Mutating a nanobody against an Anatolevirus minor tail protein

The target is a minor tail protein from Anatolevirus: MTISAKPAIIFADIVLSVGRETRIGFRLFDRERTPIDVSGARASITVTDRHKALLLTAEGVAQDNTVMFFLESPQTVPDVGEYVATIDQNPFNQPRVAQGLVRFDRTATR

The starting nanobody, numbered sequentially and not by an antibody scheme, is: QVQLQESGGGLVQAGGSLRLSCAASGNIRAIRTMGWYRQAPGKEREFVAAISGGGSTYYADSVKGRFTISRDNAKNTVYLQMNSLKPEDTAVYYCASLTRGYWGQGTQVTVSS

Co-folded model of the target and the binder:
């Protein structure tokens, strides 16, 4: 699948729950605010601590102009992490579509 | 450490049906949202369907109305019922855990005209 236009990067913080699955979606547009069809693209997300140690990686669902991830925080996590979400057009072109901080919500396990 | 094993693939005539199964073993509490992807020769892997832990379902437009994803939590198994099959559905079908990024080995589905 070839993406016809480069997505504008979304800068947004997310919250992941310890012990529960969180659905996180990003709607993608180019710099001219035109929706980008990412159907069939491989979407992935990487969550790290502030020292870049890996906490979680997963693939998502790319359909129409949306990428969705269904994530559960690991049990042992810092208070705050970082994430990067990408789409994969080929092995050498994986543009970022979203990035930001991750807060881990431990109270959701009640 | 989740293992995913697909089964149910095969050869079927256009208009026919197949039911794929994906059995999960290992740390299955880490696999809440499960899905199916497919890859035809020379093409990128594409999304087919997903089902969340709560039972919400998602489908690619190309299969909506023809394919149904379901799960049996007692058996730790996710199913893909494929009806009204077309030659363009021919692909290797992969089961995946979307929550933690685990993948099965794939099962071949071939739809002849």

All structures and outcomes here are computed predictions, not laboratory measurements.

What is the expected outcome of the binder mutation T33V? Probably much diminished binding, so the starting design remains the baseline. In CDR1, T33 hydrogen-bonds to target E21 through both backbone and side chain, and rests against target F70. With valine, the nanobody cannot be placed reliably on the target. Valine has nearly the same shape but no hydroxyl, which suggests that the side-chain hydrogen bond matters.

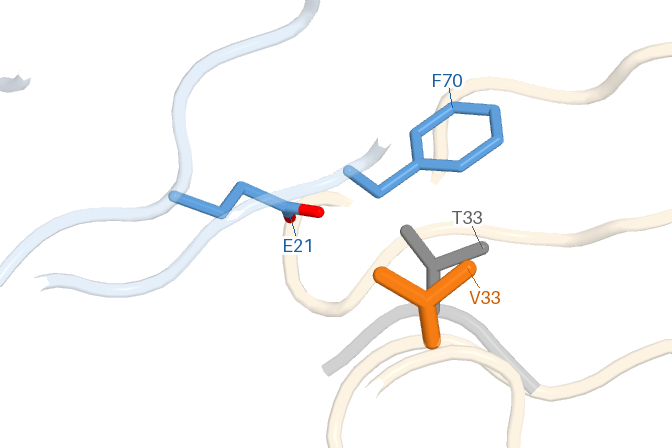
T33V beside target E21 and F70, with the old side chain gray, the new one orange and target residues blue. In every panel, a dashed line is a polar contact in that particular model; the discussion ignores those that don't recur across predictions.

Where does G53L/Y58I/G101T stand relative to the baseline? Behind it in predicted binding, and it is set aside. Beforehand, binder Y58 in CDR2 lies against target M68 and F70, while binder G53 only grazes target E21 and binder G101 has no steady partner. The variant's placement is uncertain. Losing the aromatic ring may hurt, but so may replacing two flexible glycines.

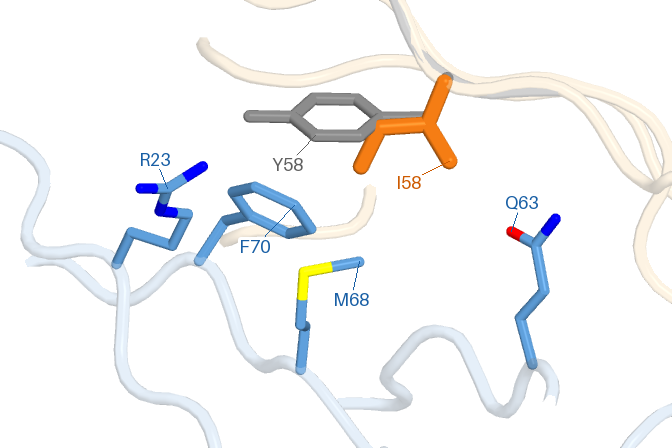
Y58I laid onto the baseline's pose, with target R23, Q63, M68 and F70.

Does T99S help, hurt or make no difference? It is predicted to help, and it enters the baseline. In CDR3, threonine offers a hydrogen bond to target E21. Serine instead sits against target E21 and L71, and its backbone hydrogen-bonds to the backbones of target F70 and E72. Shedding the methyl group plausibly lets the loop pair with the target's strand.

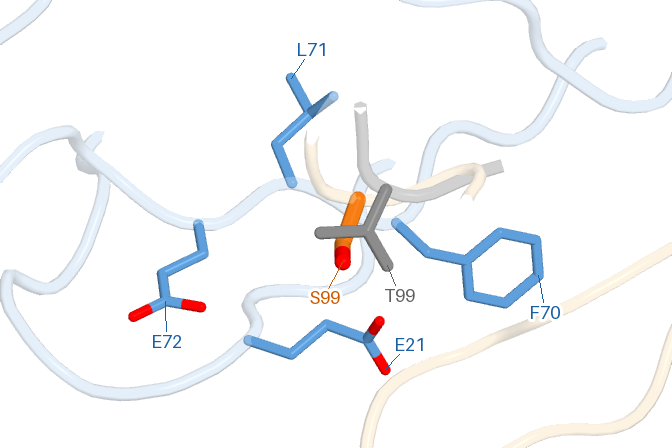
T99S with target E21, F70, L71 and E72.

If S56E/Y58W is made, is the result a stronger or weaker binder? Stronger, by prediction, and both CDR2 mutations carry forward. S56 has no steady partner, whereas E56 forms a salt bridge with target R23. Y58 touches target M68 and F70, while the broader W58 spans target R23, V61 and F70. Elsewhere, binder L98 gains contact with target G60, and binder S99 loses target L71. The charge pairing and the larger ring could each contribute.

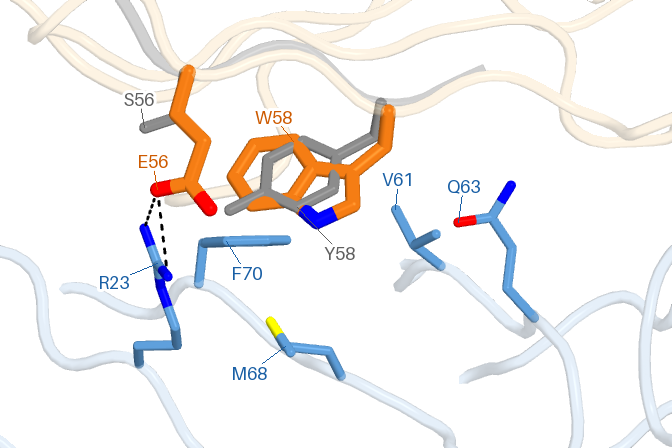
Y58W and S56E with target R23, V61, M68 and F70.

Suppose I31G/R32S/Y59F is swapped in: is that an upgrade? Yes, a large predicted upgrade, and all three join the baseline. In CDR1, position 31 has no steady contact before or after. R32 has a salt bridge to target E72, a hydrogen bond to the backbone of target G19 and contact with target E21, while S32 merely brushes E21. In CDR2, Y59F loses a backbone hydrogen bond to target Q63. Salt bridges from binder E44 and R45 to target R42 and E59, respectively, also go, as does binder W58's contact with target R23. These losses do not explain the gain.

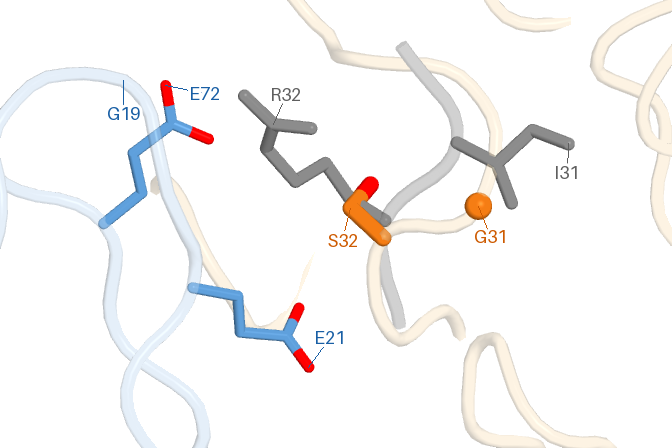
R32S and I31G with target G19, E21 and E72.

Is it fair to claim that T33E/W58Y/S99Y beats the baseline? No, it is predicted to bind far worse and is dropped. No dependable complex emerges. In the baseline's arrangement, glutamate at binder position 33 would face the like charge of target E21, and tyrosine at 99 might crowd the backbone pairing. Position 58 also loses ring surface over target V61 and F70. Any of these could be responsible.

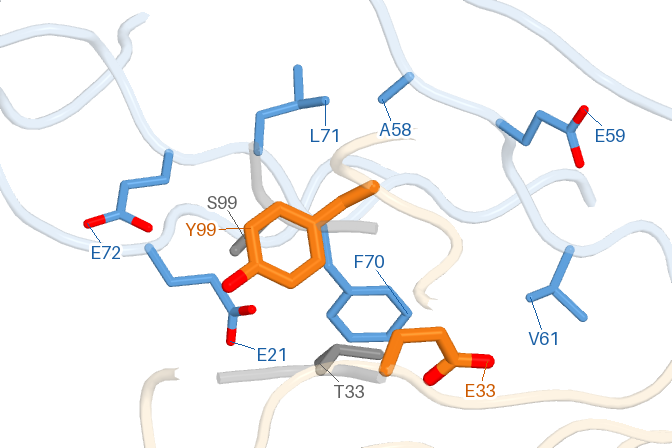
S99Y and T33E with target E21, F70, L71 and E72.

What outcome is expected from T33F/L98K? Probably much weaker binding, so the baseline stays. Binder L98, in CDR3, lies against target E59, G60 and F70, but the variant has no trustworthy pose to compare. Lysine would bring a charge to a partly hydrophobic contact, and phenylalanine would replace the hydroxyl that bonds to target E21 with a bulky ring.

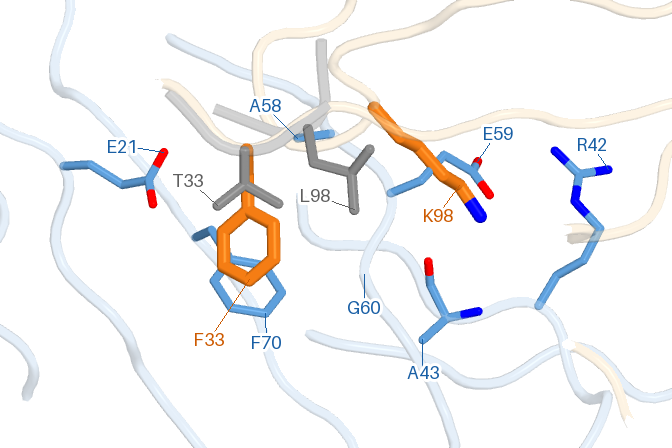
L98K and T33F laid onto the baseline's pose, with target E21, E59, G60 and F70.

Where does R29H/T33D/S52L fall against the baseline? Far behind in predicted binding, and it is discarded. In the baseline, binder R29 in CDR1 forms a salt bridge with target E72, and binder S52 lightly touches target R23. The new contacts are uncertain, but exchanging arginine for a mostly neutral histidine while adding aspartate near target E21 probably suits this acidic patch poorly.

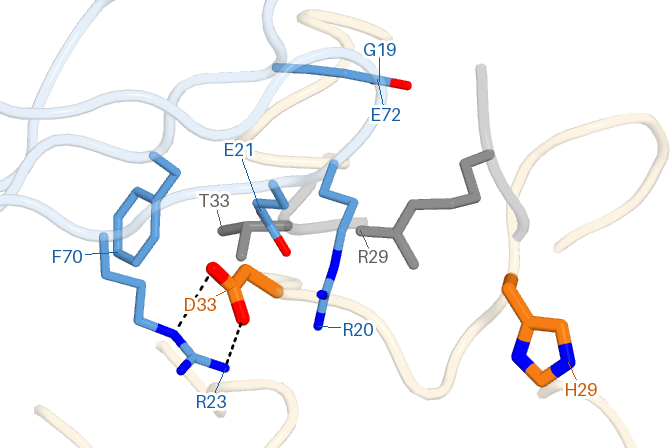
T33D and R29H with target E21, R23, F70 and E72.

Is T33V/L98I/S99H helpful, harmful or neutral? Very harmful to predicted binding, and it is not kept. The nanobody finds no convincing position. T33V is damaging alone in the starting design and may suffice here. That leaves unclear the effects of isoleucine's different branching beside target F70 and of histidine's bulk at the backbone pairing.

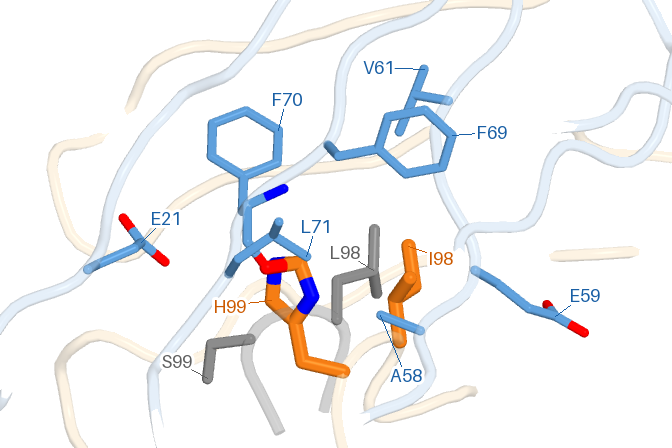
S99H and L98I with target E21, E59, F70 and L71.

Would E56Q make a stronger or weaker binder? Neither: predicted binding is comparable, and the baseline keeps E56. The salt bridge to target R23 becomes a hydrogen bond to the same residue. Glutamine has about the same reach as glutamate, so a neutral polar partner seems to serve as well as a charged one.

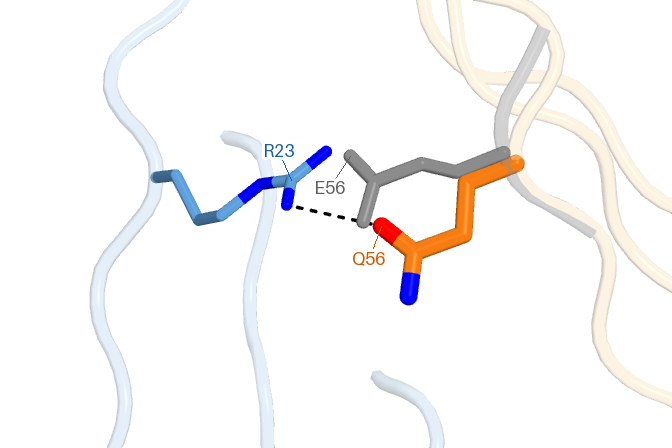
E56Q with target R23.

Suppose T33N/R100E/G101S goes in: is binding upgraded? No, the prediction is a steep downgrade, and the baseline holds. Binder R100 leans on target E72, and binder G101 skims target T57 and A58. The variant's binding mode is unresolved. Glutamate at 100 may repel target E72, and asparagine, though polar, may not reproduce threonine's fit between target E21 and F70.

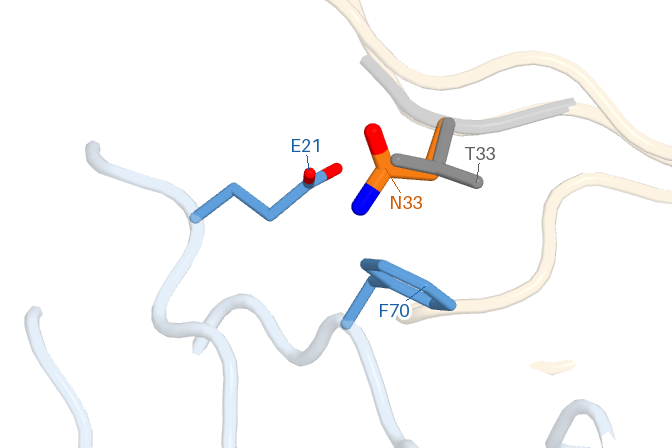
T33N laid onto the baseline's pose, with target E21 and F70.

Does the claim that L98F/G101D is a better binder hold? No, modelled binding is far worse, and neither mutation is kept. F98 retains leucine's contacts with target G60 and F70 but trades target E59 for V61, and D101 settles against target T57. Binder W58 regains target R23, and binder F59 and S99 gain hydrogen bonds to target Q63 and E21, respectively. However, binder Y37 stops lying against target E59, and binder R100 leaves target E72. The larger ring or the added charge may displace CDR3, though the contacts give no clear cause.

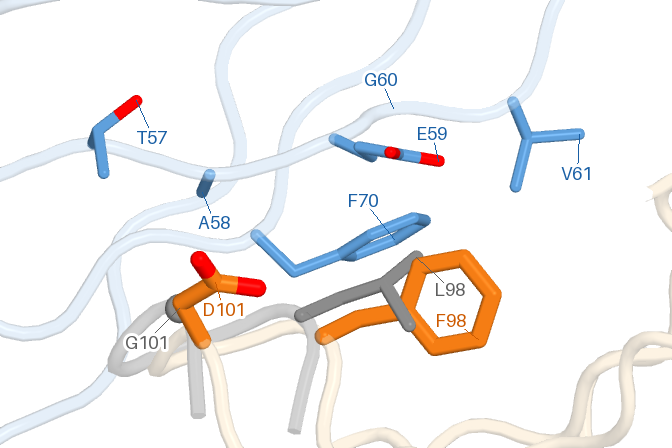
L98F and G101D with target T57, E59, G60, V61 and F70.

What should be expected of W58S/L98R/R100H? Probably greatly diminished binding, leaving the baseline as it is. Binder W58 and L98 both cover target F70, so a tiny serine and a charged arginine would likely break up that hydrophobic cluster. Histidine may also be a poorer neighbour for target E72. Without a reliable model of this complex, these remain inferences.

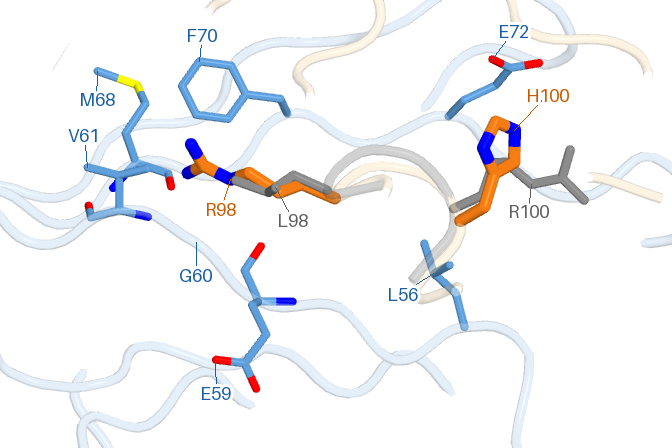
L98R and R100H laid onto the baseline's pose, with target E59, G60, F70 and E72.

How does S99R compare with the baseline? It trails far behind in predicted binding, so serine stays. S99 sits against target E21 and pairs with the backbones of target F70 and E72, whereas the arginine variant cannot be docked with confidence. A positive charge might look attractive near two glutamates, but the long side chain probably lacks room.

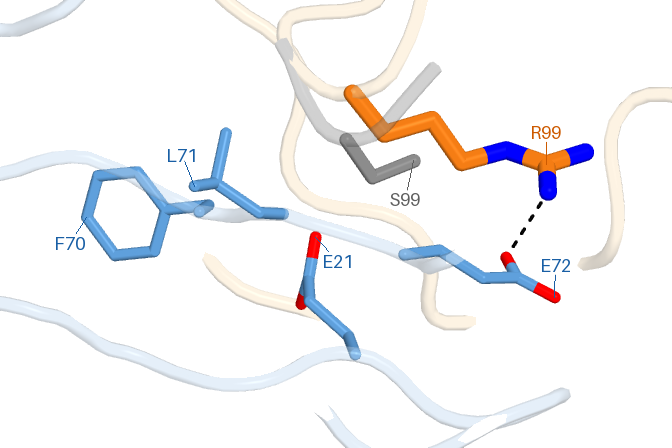
S99R with target E21, F70, L71 and E72.

Does S99P/R100M help, hurt or change nothing? It is predicted to hurt badly and is left out. P99 touches target E21, F70 and L71 and keeps the backbone bond to target E72. The backbone bond to F70 disappears, consistent with proline having no amide hydrogen to donate. M100 only brushes target L56, T57 and E72, where arginine rests against E72. Elsewhere, binder R45, W58 and F59 gain contacts, while binder Y37 and L98 lose some packing. Either mutation could account for the decline.

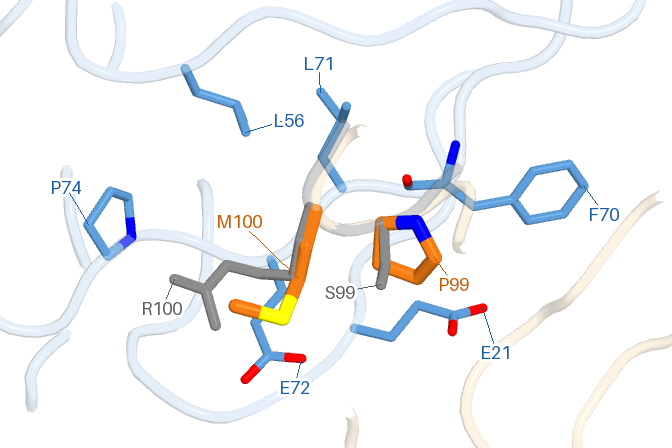
S99P and R100M with target E21, L56, F70, L71 and E72.

With R29K/S99D, is the binder stronger or weaker? Much weaker, as modelled, and the baseline is unchanged. K29 preserves the salt bridge to target E72 and adds a hydrogen bond to the backbone of target G19. D99 keeps the backbone pairing and touches target L71, but puts a negative charge close to target E21 and E72. Binder R45 and F59 gain polar contacts, and binder L98 loses target G60. Repulsion is the likeliest cause, although this step does not isolate it.

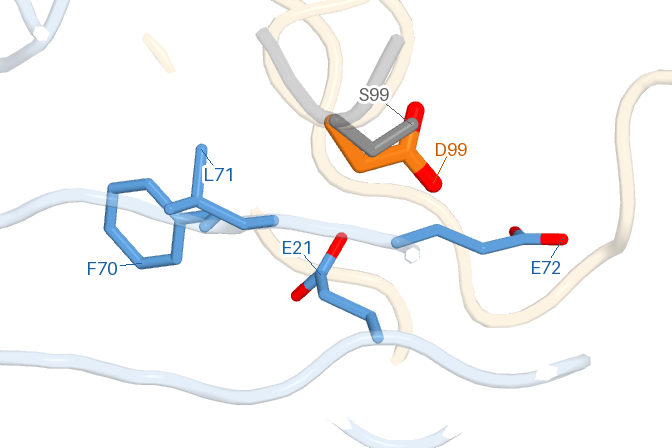
S99D with target E21, F70, L71 and E72.

The best design overall carries I31G/R32S/S56E/Y58W/Y59F/T99S, has a confidently modelled interface and is predicted to bind far better than the start: QVQLQESGGGLVQAGGSLRLSCAASGNIRAGSTMGWYRQAPGKEREFVAAISGGGETWFADSVKGRFTISRDNAKNTVYLQMNSLKPEDTAVYYCASLSRGYWGQGTQVTVSS

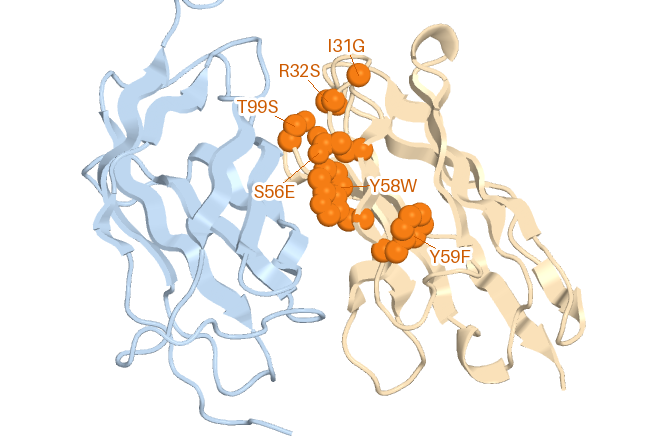
The final complex, with the target pale blue, the binder pale orange and side chains that differ from the start as orange spheres.

What does this target want from a binder? The predictions favor one that covers target F70 while accommodating the acidic E21 and E72 beside it. They favor threonine at binder position 33, offering a hydroxyl to target E21, and a small, uncharged serine at 99, whose backbone pairs with the target's. Binder W58 and L98 supply aromatic and aliphatic cover around target F70, with framework Y37, F47 and W103 lying along target E59 to V61. Glutamate or glutamine at binder position 56 suits target R23, and binder R29 and R100 complement target E72, though neither arginine is tested alone. Binder G31, S32 and F59 are favored as a group.

The predictions argue against replacing binder T33 and against bulk, branching or charge at 99. On the less direct evidence of combined mutations, they also disfavor proline at 99, a charge or ring at 98, a nonaromatic residue at 58, and acidic side chains facing target E21 or E72.